# Nanobody variants against MntR

The starting design is a 115-residue nanobody (VHH) modeled against a largely helical surface and the C-terminal tail of MntR, a transcriptional regulator from Bacillota.

Target sequence: MQMNESAENYLETILILSKRLPVVRSVDIAAEMNFKKSSISVAMKHLRENGYIKVSEAGFITLTKRGLSIAEMIYERHTFLTGWLTALGVDHETAAKDACRMEHVISPDSFAAIKHFVTKSGPEH

Starting design: QLQLVESGGGLVQAGGSMRLSCAASRNILGYLVGWHRQAPGKQRELVAKILGEYTDYADSVKGRFTISRDNTKNTVYLQMNSLKVEDTAVYYCAALNVYTGRGYWGQGTQVTVSS

Backbone model:
């Protein structure tokens, strides 16, 4: 229910951070999302307990296979929707903000249909 | 009218690297841009595509090829690493206007990978 959207944002953020940092820690997530550390601690505990992340003894956060699958799905939606809205003429900041909201609520069938429509044909041979 | 000009092709040994460039005659922000290739006697196939930061790749090149763009130069790149003889083909840049659905092709650049 509610934890799906919030949890999805955390998982996506962990994936993004893992692409540019050697290790991901709670302070990195707090800085990226501009959230209080106490809120991050609660969220990380929940994600770990549900099998989406692992936390090492040194405090390093990694995605499990289950967490990575969700993070990659949300990341694809985010980048595609941002790119699509920008291509339609929406300024990048607005497009990214709206994509961030859309990526969690759109059904898989609807996302697939939009992506198919936009990308179904390259220029014809 | 959008014009696309590919460059960077040539001869390279297997295991080597090469970067292709696709220069567009105008801003590409409204376009889905892709690299396609056609080997002799084969059908043209999509290799990689980019829309904003969204990218996607053919399974045969995933992990070896990277598509990217530089909007300030209206240019899309294909970085090809760990090249195989099977990658030998004419590589074409293509752009699809997202709003109109109209498509454009470049003239192609030859990539030859020798063993």
């Amino acid at each position: 229910m509610q934890m799906n959207e919030s949890a999805e944002n955390y998982l996506e953020t962990i994936l993004i951070l893992s692409k540019r940092l050697p290790v991901v820690r709670s302070v990195d997530i707090a800085a990226e999302m501009n959230f209080k550390k106490s809120s991050i601690s609660v969220a990380m505990k929940h994600l770990r307990e549900n099998g989406y992340i692992k936390v090492s003894e040194a405090g390093f956060i990694t995605l499990t296979k289950r967490g990575l699958s969700i993070a990659e799905m949300i990341y694809e939606r985010h980048t595609f929707l941002t790119g699509w809205l920008t291509a339609l003429g929406v300024d990048h900041e607005t497009a990214a903000k709206d994509a961030c909201r859309m990526e969690h609520v759109i059904s898989p069938d609807s996302f697939a249909a939009i992506k198919h429509f936009v990308t179904k044909s390259g220029p014809e041979h | 009218q959008l014009q696309l000009v590919e460059s960077g092709g040539g001869l390279v040994q297997a295991g080597g690297s090469m970067r292709l460039s696709c220069a567009a005659s105008r801003n590409i922000l409204g376009y889905l841009v892709g690299w396609h290739r056609q080997a002799p006697g084969k059908q043209r196939e999509l290799v990689a595509k980019i829309l904003g930061e969204y990218t996607d790749y053919a399974d045969s090149v995933k992990g070896r090829f990277t598509i990217s763009r530089d909007n300030t130069k209206n240019t899309v790149y294909l970085q090809m690493n760990s090249l195989k003889v099977e990658d030998t083909a004419v590589y074409y840049c293509a752009a699809l206007n997202v709003y109109t659905g109209r498509g454009y092709w470049g003239q192609g650049t030859q990539v030859t990978v020798s063993s």

Residues are numbered sequentially along each chain, not by an antibody scheme. In the binder's CDR2, L51 lies against target F80, G83 and W84, while E53 and Y54 cover the adjoining patch around target T79. L32 in CDR1 meets target T119, and V98 in CDR3 meets target A87 and L88. Along the tail, binder A94 rests on P123, and framework residues R44 and W105 hydrogen-bond to target H125 and the P123 backbone, respectively.

All structures here are computed, and each effect on binding is a model's judgment of the interface, not a measurement. Each trial is compared with the parent sequence, the best design up to that point.

## Trial 1: E53L

E53 in CDR2 rests against target T79, and leucine replaces its acidic side chain with a hydrophobic one. The E53L variant is expected to bind less tightly than the parent sequence and is set aside. The model cannot place it reliably, so its contacts are unknown. One possibility is that this position stays partly exposed to water and suits a polar residue.

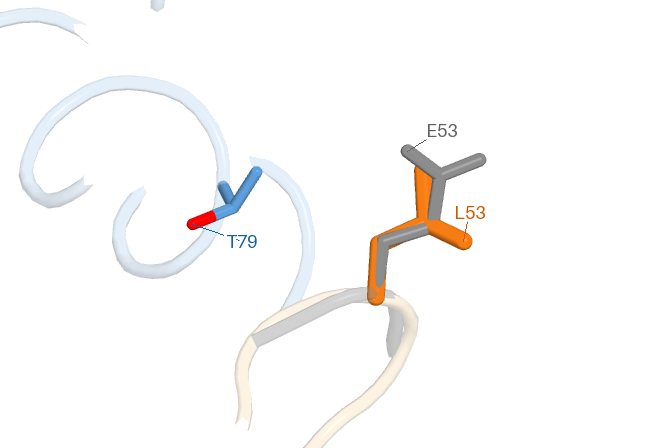
E53L beside target T79, with the old side chain in gray, the new one in orange and target residues in blue. Throughout, dashed lines are the polar contacts of just the one model drawn; the text goes by what most predictions agree on, which may be fewer bonds.

## Trial 2: Y99F

This replacement removes the hydroxyl from Y99 in CDR3, which only grazes target L88. The variant is predicted to bind far worse, so Y99 stays. No dependable binding arrangement emerges, and the faint original contact does not explain so large a loss.

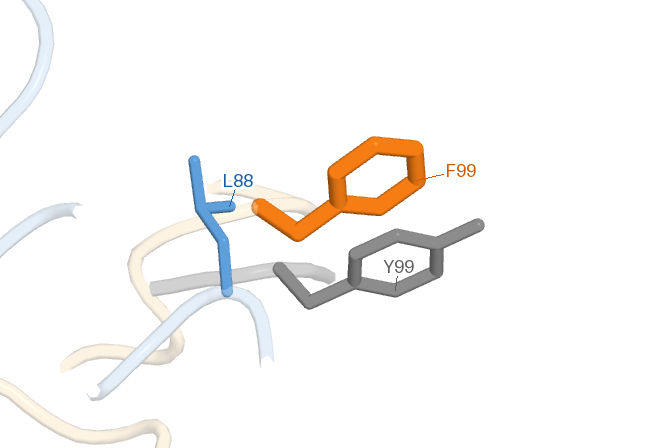
Y99F next to target L88.

## Trial 3: L29D

L29 in CDR1, in marginal contact with target A87, becomes aspartate. The predicted effect is weaker binding, and the parent sequence stands. The variant's position on the target is uncertain. A short, charged side chain may be a poor substitute for leucine, either near the target or within the loop itself.

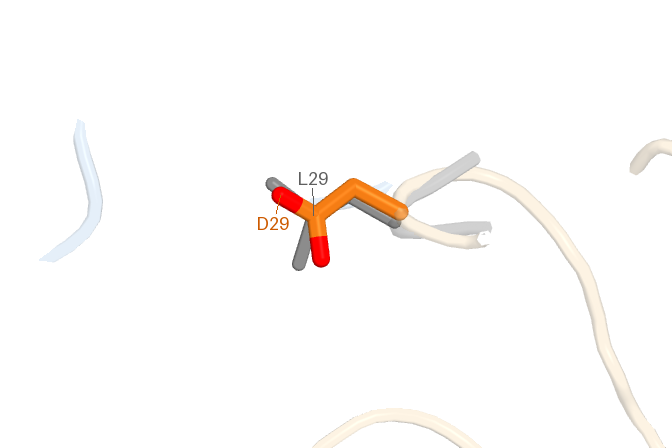
L29D, with no target residue close enough to be drawn.

## Trial 4: G30R

G30 in CDR1 has no side chain and scarcely reaches target A87. When G30R is modeled, the complex is stabilized. R30 lies against A87, probably using the hydrocarbon part of its long side chain to cover surface that glycine leaves open. G30R joins the parent sequence.

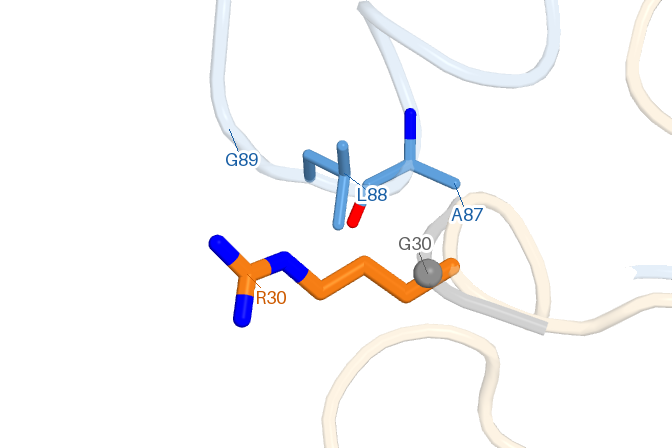
G30R with target A87, L88 and G89.

## Trial 5: Y54F+G103A

Y54 in CDR2 sits against target E76, T79, F80 and K115, while G103 in CDR3 just brushes target P123. Once Y54F+G103A is in the sequence, predicted affinity is far lower, and neither replacement is kept. The model finds no convincing complex. Loss of the tyrosine hydroxyl, loss of glycine's backbone freedom, or both could be responsible.

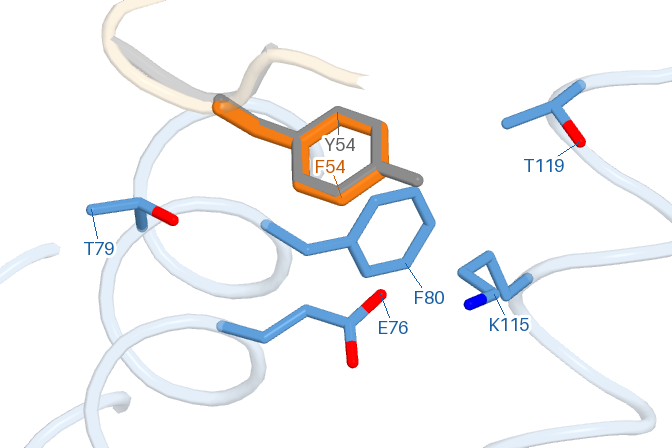
Y54F among target E76, T79, F80, K115 and T119.

## Trial 6: R30N

Binder R30, which lies against target A87, becomes the shorter, neutral asparagine. The main point is that R30N weakens the modeled interaction, so arginine stays. N30 only skims target T86 and A87, and binder Y54 loses its contact with target K115. Taken with the glycine comparison, this suggests that reach matters at position 30.

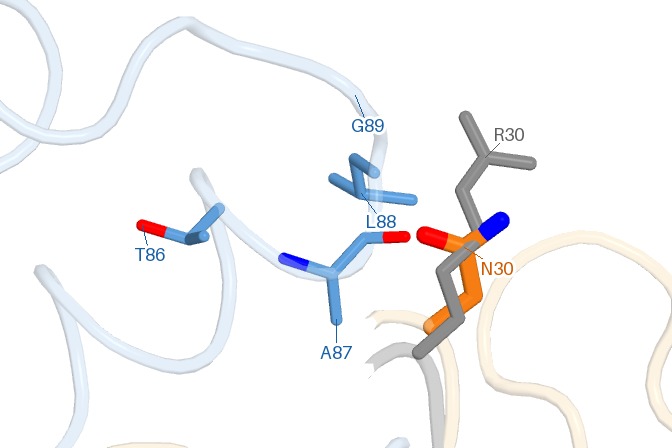
R30N near target T86, A87, L88 and G89.

## Trial 7: Y54E+A94I

Glutamate replaces the binder ring that covers target E76, T79, F80 and K115, and isoleucine replaces the CDR3 alanine resting on target P123. This variant is expected to bind far less tightly than the parent sequence and is dropped. It has no reliable placement. Repulsion from target E76 and crowding at P123 are both plausible, but the trial cannot separate them.

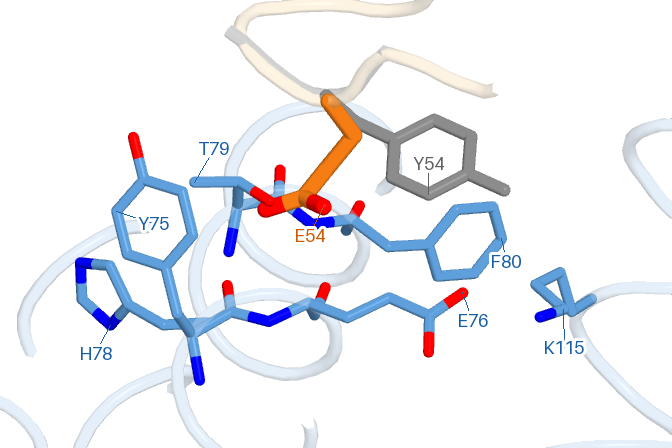
Y54E laid onto the earlier design's pose, with target residues including E76, T79, F80 and K115.

## Trial 8: Y54W

Binder Y54, against target E76, T79, F80 and K115, becomes tryptophan. The Y54W variant binds the target better in the prediction. W54 keeps those contacts, extends to target T119 and hydrogen-bonds to E76, although binder K49 loses a hydrogen bond to T119. The broader ring and its NH donor probably suit a patch that combines nonpolar surface with an acidic residue. Y54W is carried forward alongside G30R.

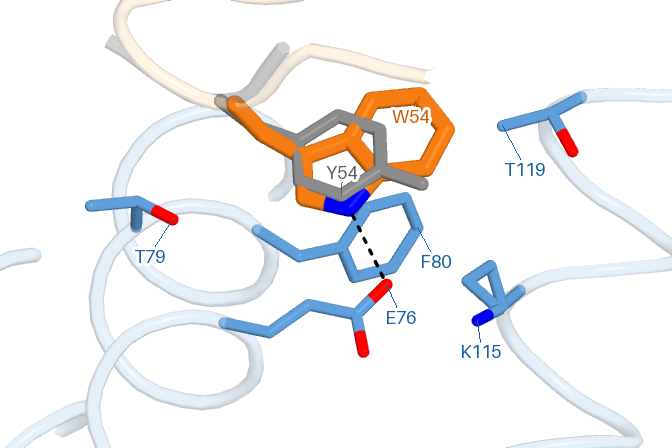
Y54W surrounded by target E76, T79, F80, K115 and T119.

## Trial 9: Y99V

In the current parent sequence, binder Y99 leans on target L88. The computed effect of Y99V is that binding gets neither stronger nor weaker, and tyrosine is retained. V99 also contacts L88, so a small hydrophobic side chain seems sufficient. Valine has no hydroxyl either, which argues against a simple need for that group as the explanation for Y99F, though the two trials have different parents.

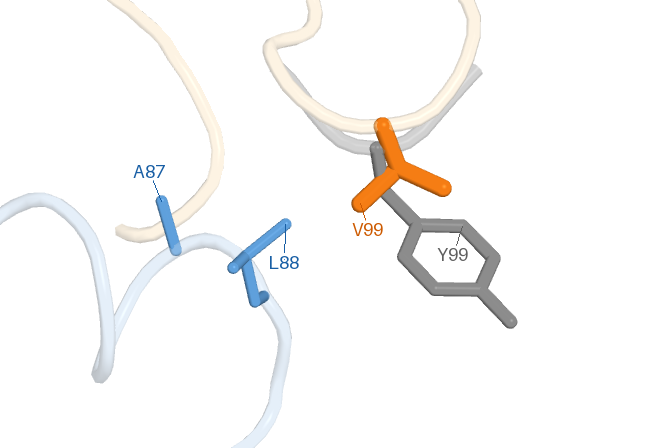
Y99V beside target A87 and L88.

## Trial 10: G103V

Binder G103, at the fringe of target P123, becomes a branched valine. When G103V is modeled, the complex is destabilized, so glycine remains. V103 makes no closer contact with P123, while binder W105 loses its hydrogen bond to the P123 backbone and its contact with target H125. The added bulk may shift how the target's tail lies along the framework.

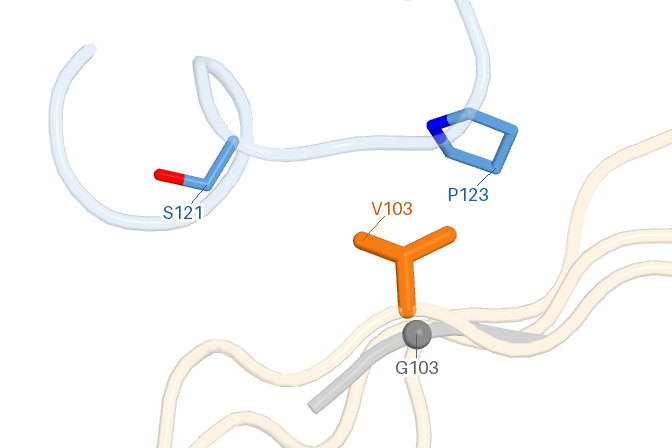
G103V near target S121 and P123.

## Trial 11: R30L+W54Q

Binder R30 contacts target A87, and W54 spans target E76, T79, F80, K115 and T119, with a hydrogen bond to E76. With R30L+W54Q in the sequence, affinity is predicted to be much lower, and the pair is discarded. The model settles on no trustworthy arrangement. Losing the broad ring is a plausible cause, but the leucine may also contribute.

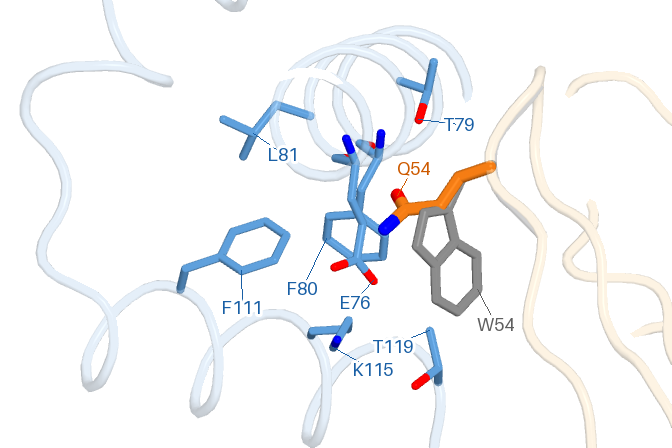
W54Q laid onto the earlier design's pose, with target residues including E76, T79, F80, K115 and T119.

## Trial 12: W54Y+A95Y

Binder W54, on the patch between target E76 and T119, returns to tyrosine. A95 in CDR3, which hardly meets target P123, also becomes tyrosine. The upshot is a weaker predicted interaction, leaving the parent sequence unchanged. Y54 lacks the E76 hydrogen bond and the T119 contact, Y95 remains marginal at P123, and binder L29 loses contact with target T86. The losses at position 54 could account for the result, though this pair does not isolate them.

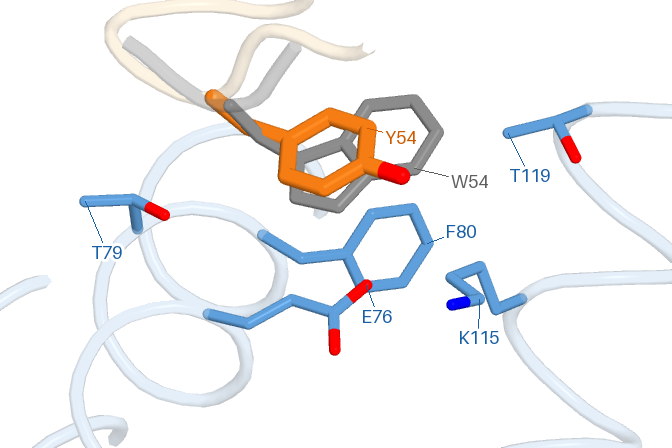
W54Y with target E76, T79, F80, K115 and T119.

## Trial 13: V98E

V98 in CDR3, resting on target A87, becomes glutamate. By the model's estimate, V98E should bind far less tightly than the parent sequence, so valine stays. The variant cannot be placed with confidence. Target W84, A87, L88 and V118 make this neighborhood hydrophobic, and burying a carboxylate there would probably cost it water without offering a compensating partner.

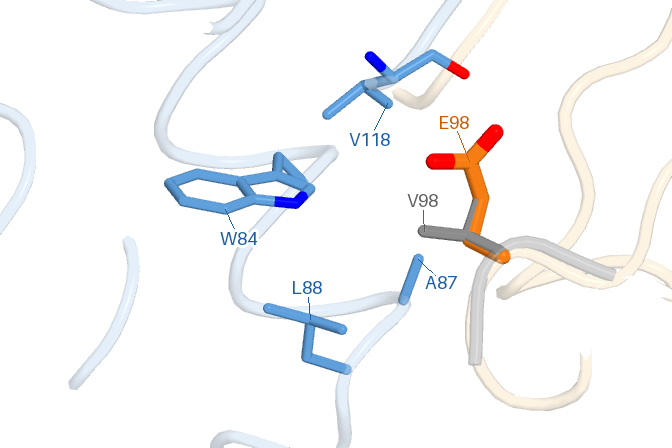
V98E laid onto the earlier design's pose, with target W84, A87, L88 and V118.

## Trial 14: I28T+L96R

I28 in CDR1 has no consistent target contact, and L96 in CDR3 lightly brushes target V118. The I28T+L96R variant is predicted to bind better, and both replacements enter the parent sequence. T28 still has no steady partner, whereas R96 hydrogen-bonds to the V118 backbone. Elsewhere, binder L29 and Y99 lose their contacts with target T86 and L88, respectively, and binder W105 loses its hydrogen bond to target P123. Arginine's bond to a backbone carbonyl may outweigh these losses, but T28 could also help by shaping its loop, so the gain belongs to the pair.

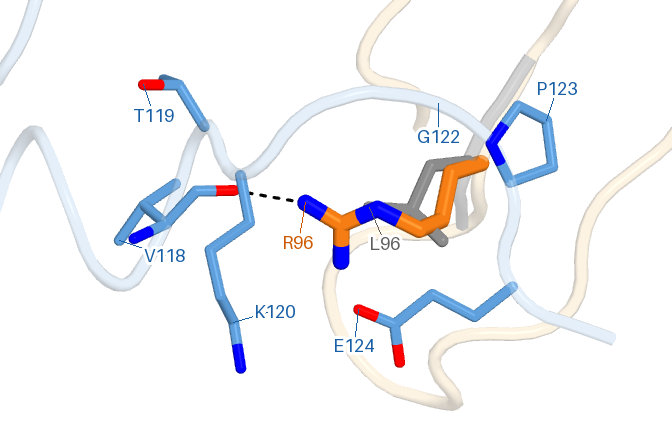
L96R beside target V118, T119, K120, G122, P123 and E124.

## Trial 15: L29I

Binder L29, now only fleetingly in touch with target G83, T86 and A87, becomes its isomer isoleucine. The expected effect is that binding stays about the same, and L29 is retained. I29 settles against T86, and binder Y99 regains contact with target L88, without a clear benefit. Set beside L29D, this suggests that hydrophobic character matters more here than exact shape.

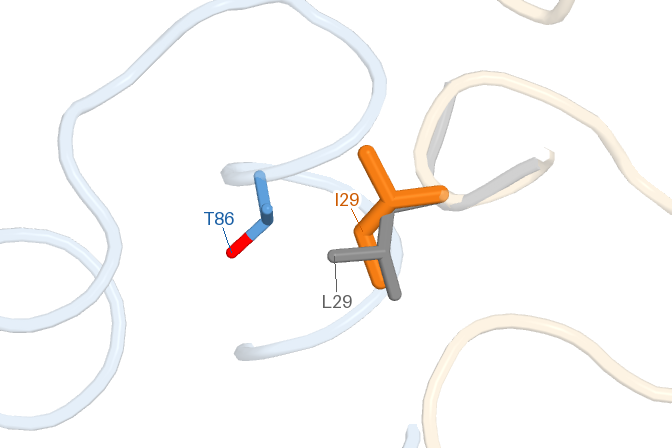
L29I next to target T86.

## Trial 16: W54Y

Binder W54, hydrogen-bonded to target E76 and also touching T79, F80, K115 and T119, becomes tyrosine with no other change. When W54Y is modeled, the complex is destabilized, so tryptophan stays. Y54 keeps most of the patch but gives up the hydrogen bond and the T119 contact. This mirrors trial 8 and supports the inference that those interactions give tryptophan its advantage.

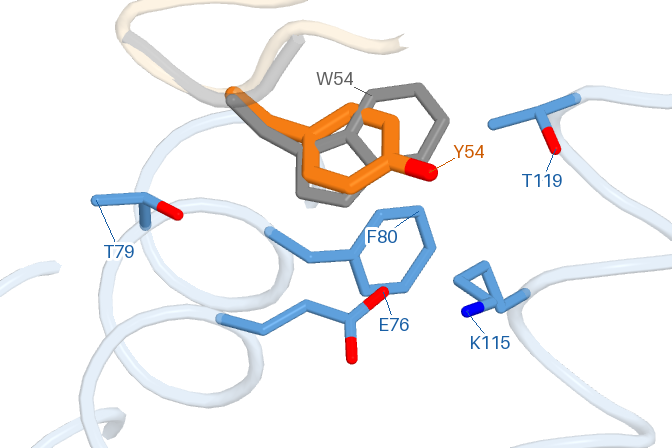
W54Y against target E76, T79, F80, K115 and T119.

## I28T+G30R+Y54W+L96R

The best design in the series carries these four replacements. It is predicted to bind far better than the starting design, and its interface is modeled with confidence.

Final sequence: QLQLVESGGGLVQAGGSMRLSCAASRNTLRYLVGWHRQAPGKQRELVAKILGEWTDYADSVKGRFTISRDNTKNTVYLQMNSLKVEDTAVYYCAARNVYTGRGYWGQGTQVTVSS

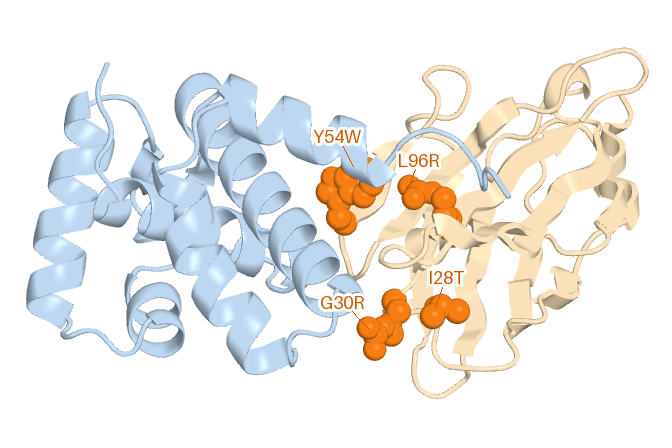
The whole final complex, with the target in pale blue, the binder in pale orange and side chains that differ from the start as orange spheres.

## What MntR wants from a binder

The predictions favor a broad aromatic residue at binder position 54, with tryptophan the best of those tried, covering the patch from target E76 to T119 and hydrogen-bonding to E76. Beside it, binder L51 covers target F80, G83 and W84, and glutamate is preferred to leucine at position 53. Binder L32 and K49 both engage target T119, though neither they nor L51 are varied in these trials.

Around target A87, the predictions favor the long arginine at binder position 30 and the hydrophobic valine at 98. They also favor R96, which reaches the target V118 backbone, in combination with T28. Binder position 29 accepts leucine or isoleucine, and 99 accepts tyrosine or valine.

The replacements to avoid, on these predictions, are acidic residues at binder positions 29 and 98, glycine or asparagine at 30, phenylalanine at 99 and valine in place of G103. Phenylalanine, glutamate and glutamine at 54 also warrant caution, although each is tested only alongside a second replacement.